Designing a nanobody against a DUF1579 domain-containing protein

The target is a DUF1579 domain-containing protein from Actinomycetota, possibly one domain of a longer chain. Its binding site spans strands and loops, mixing hydrophobic and charged side chains.

Target sequence: MPDDASALEPLIGTWDIEASAPGGEWSGTGRTTFEWLLGHAFVLERSAVDHPDAPDSHAVVAPAAEGHGWTQHYFDSRGVVRLYEMGFDGREWTLLRRTPDFSPLSFHQRYVGTFSEDGGVIDGQWEMSDDGAEWRSDFRLTYRRVR

Starting nanobody: QVQLQESGGGLVAAGGSLRLSCAASGNVSIIQTVGWYRQAPGKERELVASITSDGYTYYADSVKGRFTISRDNAKNTVYLAMASLKPEDTAVYYCAASRSGAIFAFLGNEGAYNYWGQGTQVTVSS

Here is the predicted structure of the unmutated complex.
Amino acid sequence: MPDDASALEPLIGTWDIEASAPGGEWSGTGRTTFEWLLGHAFVLERSAVDHPDAPDSHAVVAPAAEGHGWTQHYFDSRGVVRLYEMGFDGREWTLLRRTPDFSPLSFHQRYVGTFSEDGGVIDGQWEMSDDGAEWRSDFRLTYRRVR
Amino acid sequence: QVQLQESGGGLVAAGGSLRLSCAASGNVSIIQTVGWYRQAPGKERELVASITSDGYTYYADSVKGRFTISRDNAKNTVYLAMASLKPEDTAVYYCAASRSGAIFAFLGNEGAYNYWGQGTQVTVSS
């Protein structure tokens, strides 16, 4: 088995999310939950944005088919299906999408997030790239654990 | 830098149709969301429809079923086809573009829109 799913324990729980422009020009909020599936074999992520017309999304985090790390299998109510390479080392959480999959885009996507020392905040951002080498900020996405 | 130019506005009888165009020029590769806004006299500007670079569309309830947003990537142009027009649709229509692919731009957060056109008048007579 590539990586032990128990390593994902810091993600488990309920989080308030906040998305914002890098310069603060706009923001929006939502909620995300992470929970164990099938006896800790996978992690289920459910996300909802605080807007009645926003699509809801689910994701399943599974061990990568080859090598180490995980794959995030993303689905939303629009019918979008995407695959992200996922890394997590207990402090840094990364999601990367550079290859075509079920719902192609004309650009690559990357999330890079860092856990606070107490594990209660993930501070990160989504980025975009046309060529996979040069990355520009899309928006910040912060997770704050709900008590 | 991105410039947006609207066209296709005008006077039309109730029940009629118009198609608005929003042509983008400049550094168009950074555009991830295009929205059409409108502002009637004495009212706040409101999102009418938006489209993401991957083709997802949003419509305000007041225009669902009557308006269609679409894009032609080869021409860097986004269209708003308006059918079954009502006097209440009378407004200045603005094209706006966002560098963000986030759902917040798609759903009409004006702060997420970086570039705005000059507007085109649509007048629907009874």

Residues are numbered sequentially along each chain, without an antibody scheme, and all replacements are in the binder. Every structure and effect on binding here is computed by a structure prediction model, not measured.

The starting binder's CDR3 loop lies across target Trp26, Val49 and Phe139, while its CDR2 meets target Asp53, Val80 and Arg82. Each mutant is built on the running best and compared with it.

1. What happens with leucine in place of Ser29 (CDR1), glutamine in place of Ser53 (CDR2) and tyrosine in place of Asn109 (CDR3)? Prediction: the modelled interface improves greatly, and all three are carried forward. Tyr109 packs against target His51, whereas the asparagine lay against target Trp26. Gln53 hydrogen-bonds to target Ser106, and Leu29 has no consistent partner. Binder Arg99 also gains a backbone hydrogen bond to target Arg136. The added contacts plausibly help, but no single replacement can be credited.

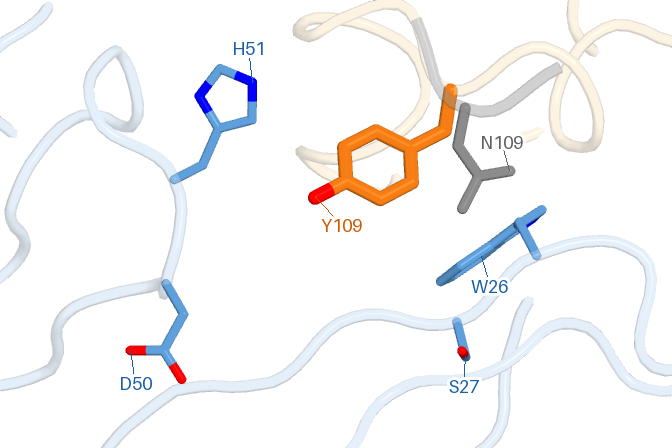
Tyrosine in place of Asn109 near target Trp26 and His51, with the old side chain gray, the new one orange and target residues blue. The close-ups each come from a single predicted structure, whose polar contacts are dashed; the text goes by what most predictions agree on, which may be fewer bonds.

2. How does the binder fare with lysine in place of Tyr58 (CDR2), plus tryptophan in place of Phe104 and aspartate in place of Tyr109 (both CDR3)? Prediction: it is expected to be a weaker binder. Lys58 trades a hydrogen bond to target Asp53 for a salt bridge. Trp104 reaches target Phe139 but leaves Val49, and Asp109 gives up the packing on target His51. These lost contacts may outweigh the gains.

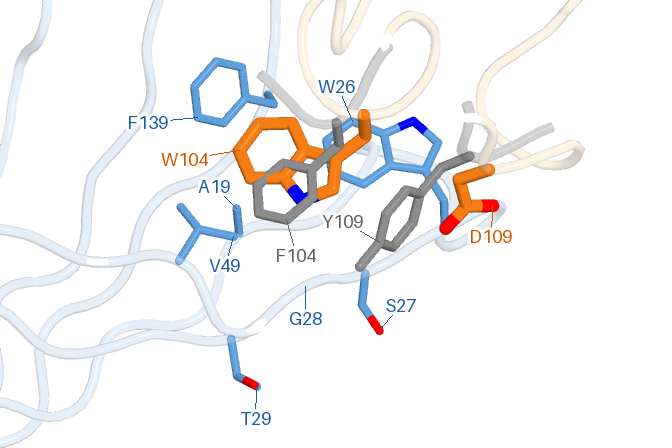
Tryptophan in place of Phe104 and aspartate in place of Tyr109, with target Ala19, Trp26 and Val49.

3. What if CDR3 takes arginine in place of Ser100, tyrosine in place of Phe104 and tryptophan in place of Phe106? Prediction: the mutant is far less likely to bind, by the model. It has no reliable placement on the target. Arginine removes the hydroxyl that bonded to target Asp138, and all three side chains grow, so crowding is possible.

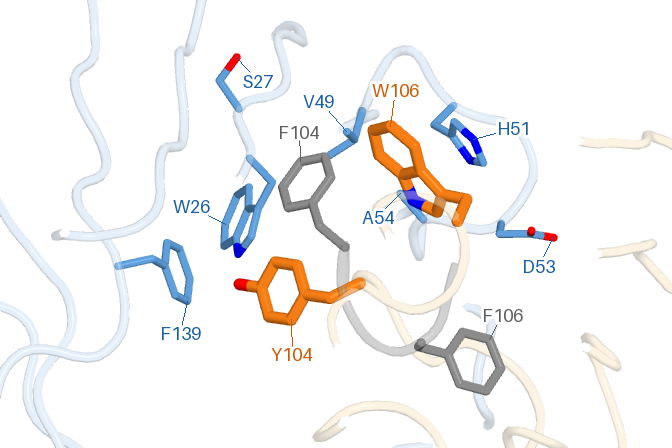
Tyrosine in place of Phe104 and tryptophan in place of Phe106, with target Trp26, Val49 and Asp53.

4. What comes of methionine in place of Tyr56 (CDR2), with leucine in place of Ala102 and glycine in place of Ala112 (both CDR3)? Prediction: the set is severely damaging, and the model cannot settle on a complex. Tyr56 had rested on target Arg78 and Val80, and both alanines on target Trp26. Losing a flat ring or disturbing those close fits could be responsible.

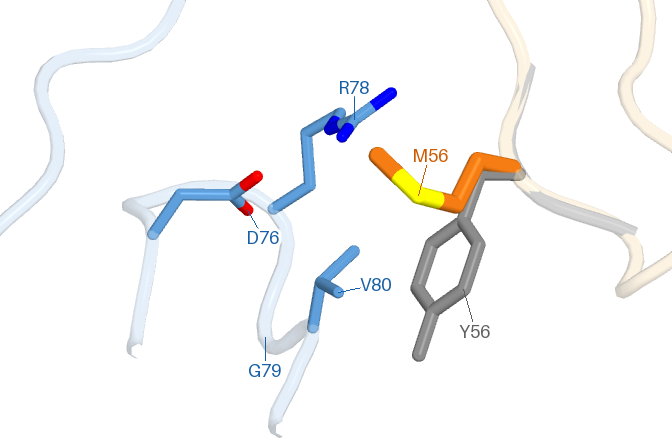
Methionine in place of Tyr56 near target Arg78 and Val80, with the mutant laid onto the earlier pose.

5. What does lysine in place of Tyr58 do alone? Prediction: the modelled interface deteriorates sharply. The salt bridge to target Asp53 forms, but binder Arg99 and Ser100 lose their hydrogen bonds to target Arg136 and Asp138. A rigid ring may position the binder better than a flexible charged chain. The contacts do not explain why this drop exceeds that of mutant 2.

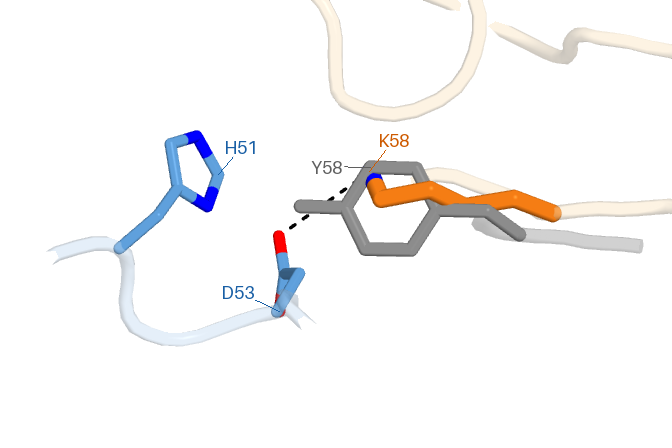
Lysine in place of Tyr58, with target His51 and Asp53.

6. And tryptophan in place of Phe106 alone? Prediction: this is advantageous, and it joins the running best. The larger ring keeps the contact with target Arg78 and adds target Pro55, probably because aromatic faces pack well against proline. So this replacement alone does not account for the result of mutant 3.

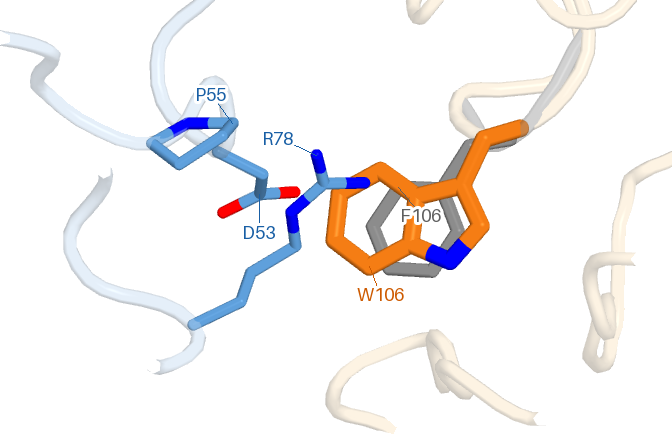
Tryptophan in place of Phe106, with target Pro55 and Arg78.

7. What follows from leucine in place of Gln32 (CDR1), with threonine in place of Phe104 and tyrosine in place of Glu110 (both CDR3)? Prediction: a much weaker binder is expected, with no dependable pose. Gln32 had touched target Phe107 and Met128, while Glu110 had no regular partner. Small, polar threonine seems a poor substitute for a ring nestled among target Ala19, Trp26, Gly28 and Val49, though its effect is not isolated.

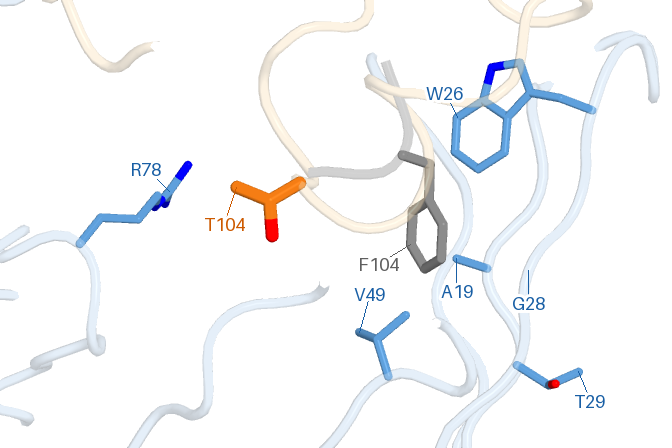
Threonine in place of Phe104 near target Ala19, Trp26 and Val49, with the mutant laid onto the earlier pose.

8. How about serine back in place of Gln53, with alanine in place of Gly101 and serine in place of Ala102 in CDR3? Prediction: the modelled interface improves, and all three are kept. Ser53 hydrogen-bonds to target Ser106, which the glutamine by now only grazed. Ala101 exchanges a backbone hydrogen bond to target Asp138 for packing on target Phe107. Ser102 leaves target Trp26 but stays on Phe139, which binder Phe104 now reaches too. Together they may seat the loop more snugly.

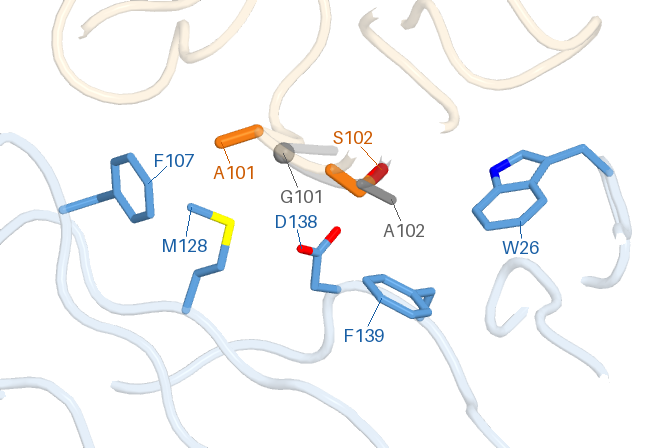
Alanine in place of Gly101 and serine in place of Ala102, with target Phe107, Asp138 and Phe139.

9. What results from glutamine in place of Tyr56, with glutamine in place of Leu107 and tyrosine in place of Glu110 in CDR3? Prediction: binding becomes far less likely, by the model, and no trustworthy pose emerges. Tyr56 had covered target Val80, and Leu107 had packed on target His51, Asp53 and Ala54. Polar amides may serve poorly at both spots.

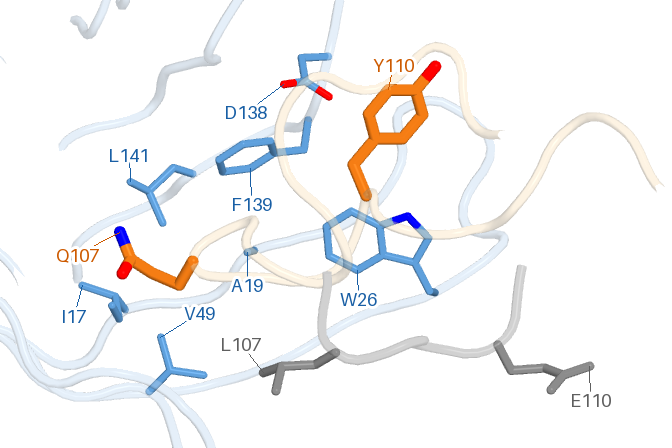
Glutamine in place of Leu107 and tyrosine in place of Glu110, with target Trp26 and Val49 drawn and the mutant laid onto the earlier pose.

10. What is the effect of aspartate in place of Ser53, tyrosine in place of Phe104 and leucine in place of Tyr109? Prediction: the combination is damaging. The aspartate keeps the hydrogen bond to target Ser106. Tyr104 touches target Gly28 instead of Phe139, and Leu109 merely brushes target Trp26 and Ser27, where the tyrosine had packed on both and on His51. Looser CDR3 packing is a plausible cause.

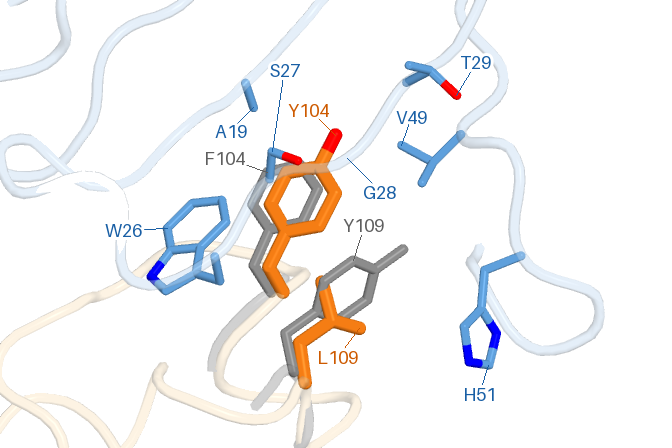
Tyrosine in place of Phe104 and leucine in place of Tyr109, with target Trp26, Ser27 and His51.

11. What does glutamine in place of Ile103, in CDR3, do? Prediction: the mutant is expected to bind more weakly. The isoleucine sat on target Val49 and Pro55. Now the binder shifts, Gln103 meets target Tyr74, Tyr84 and Trp126, and binder Phe104 leaves target Ala19 and Trp26. A hydrophobic side chain here appears to hold the loop in position.

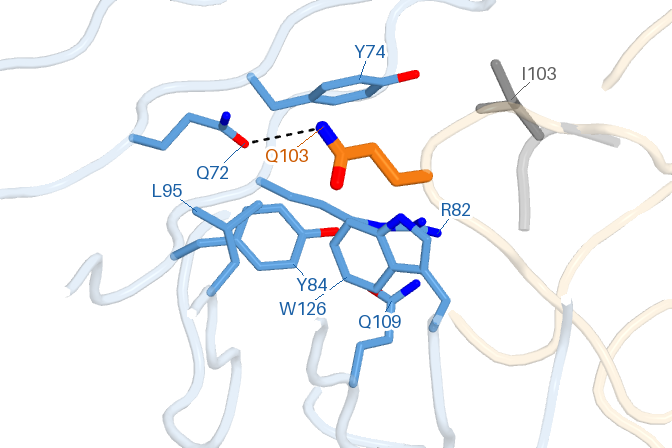
Glutamine in place of Ile103 near target Tyr74, Tyr84 and Trp126, with the old binder laid onto the new pose.

12. What about glycine in place of Ser100? Prediction: the modelled interface deteriorates. Without the hydroxyl, the hydrogen bond to target Asp138 fades to a faint contact. That loss probably explains the result, perhaps along with glycine's extra flexibility.

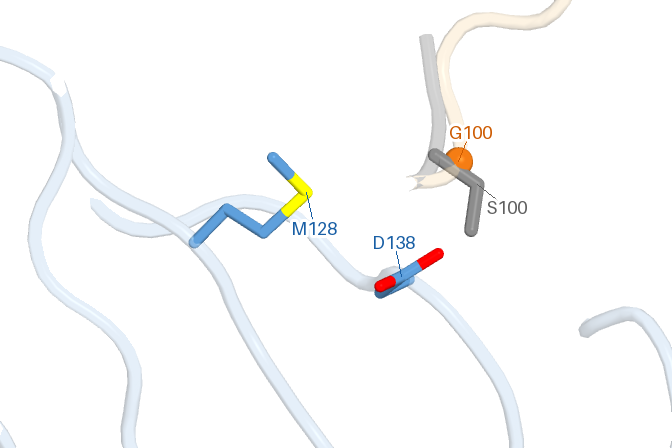
Glycine in place of Ser100, with target Met128 and Asp138.

13. How does CDR3 respond to valine in place of Ala101, asparagine in place of Phe104 and valine in place of Leu107? Prediction: the mutant is much less likely to bind, by the model. The binder moves, and although Val101 adds target Gln109 and Met128, Asn104 and Val107 lose their predecessors' packing. The new contacts seem too little to compensate.

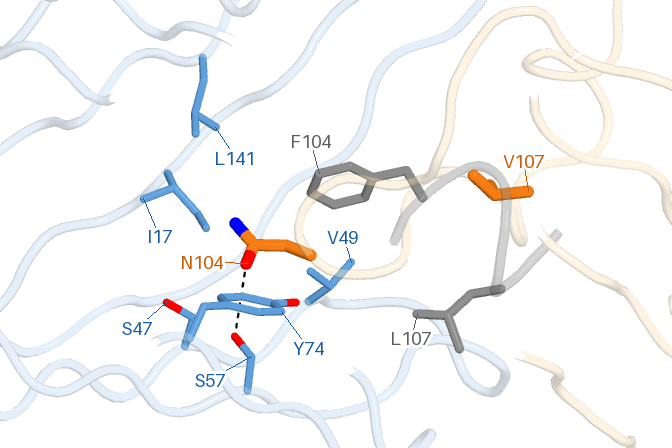
Asparagine in place of Phe104 and valine in place of Leu107 near target Val49, Ser57 and Tyr74, with the old binder laid onto the new pose.

14. What happens with methionine in place of Tyr56, lysine in place of Ser100 and methionine in place of Ile103? Prediction: these are highly damaging together, leaving the binder's position uncertain. Long, flexible chains replace the residues that met target Val80, Asp138 and Val49. Lysine could in principle pair with the aspartate, but may be too long for this spot.

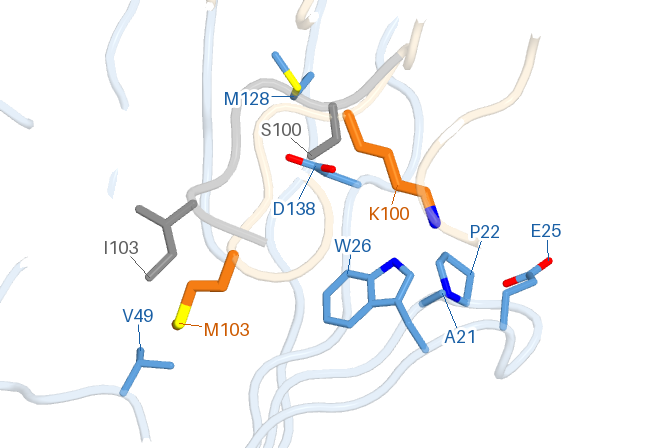
Lysine in place of Ser100 and methionine in place of Ile103 near target Val49 and Asp138, with the mutant laid onto the earlier pose.

15. What comes of valine in place of Ile30 (CDR1), lysine in place of Ser53 and isoleucine in place of Phe104? Prediction: a far weaker binder is expected. Position 30 had little contact to lose, but Lys53 touches target Ser106 without the hydrogen bond. Ile104 keeps target Trp26 while losing Ala19, Val49 and Phe139, suggesting that shape matters here as well as hydrophobicity.

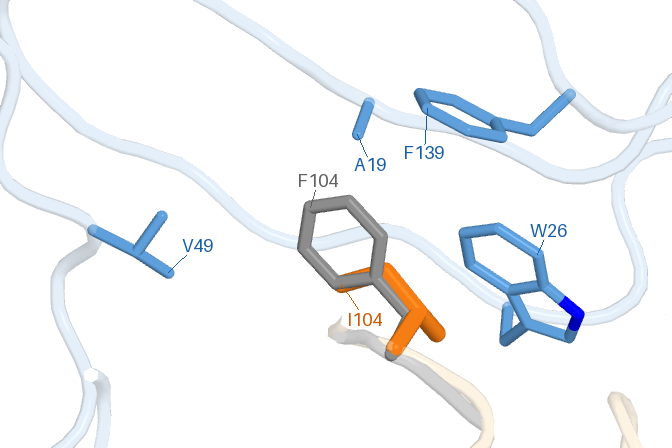
Isoleucine in place of Phe104, with target Ala19, Trp26, Val49 and Phe139.

16. What does proline in place of Phe104 do? Prediction: the modelled interface deteriorates greatly. Proline makes no lasting contact, the binder shifts, and its Ile103 comes off target Val49 and Pro55. Both the missing aromatic ring and proline's constrained backbone may contribute.

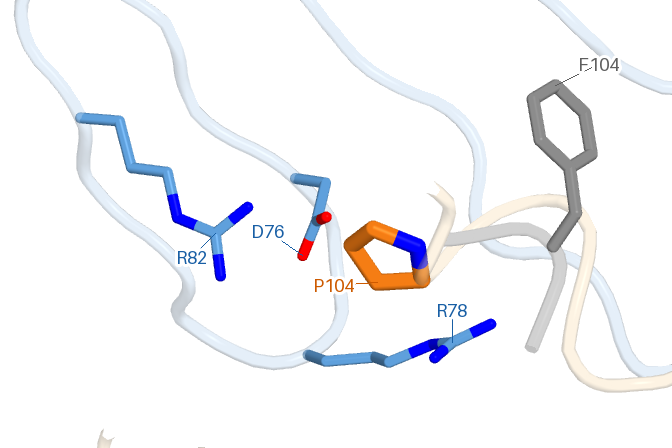
Proline in place of Phe104, with target Asp76, Arg78 and Arg82 drawn and the old binder laid onto the new pose.

The overall best is mutant 8, with a confidently modelled interface and far better predicted binding than the start. It carries Leu29, Ala101, Ser102, Trp106 and Tyr109, with position 53 back to serine.

Final nanobody: QVQLQESGGGLVAAGGSLRLSCAASGNVLIIQTVGWYRQAPGKERELVASITSDGYTYYADSVKGRFTISRDNAKNTVYLAMASLKPEDTAVYYCAASRSASIFAWLGYEGAYNYWGQGTQVTVSS

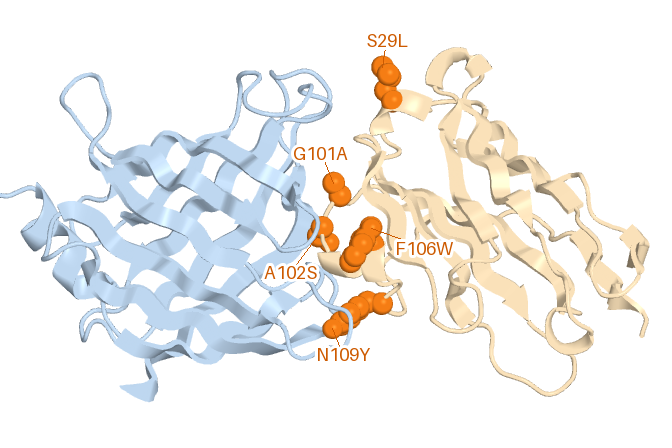
The whole final complex, with the target pale blue, the binder pale orange and side chains that differ from the start as orange spheres.

For this target, the predictions favor a hydrophobic CDR3 surface: binder Ile103 on target Val49 and Pro55, binder Phe104 among target Ala19, Trp26, Val49 and Phe139, and binder Trp106 across target Pro55 and Arg78. They also favor hydroxyls facing acids, with binder Ser100 bonding to target Asp138 and binder Tyr58 to target Asp53.

Evidence from combined replacements further supports the binder's Tyr56, Leu107 and Tyr109 for packing, and small residues at its positions 53, 101 and 102. The salt bridge from binder Asp54 to target Arg82 is present in the final model, though never tested by replacement.

The predictions argue against glutamine at binder position 103, glycine at 100 and lysine at 58, even though that lysine forms a salt bridge. Replacing Phe104 also looks risky: every mutant that does so is predicted to be weaker, although only proline is tested alone.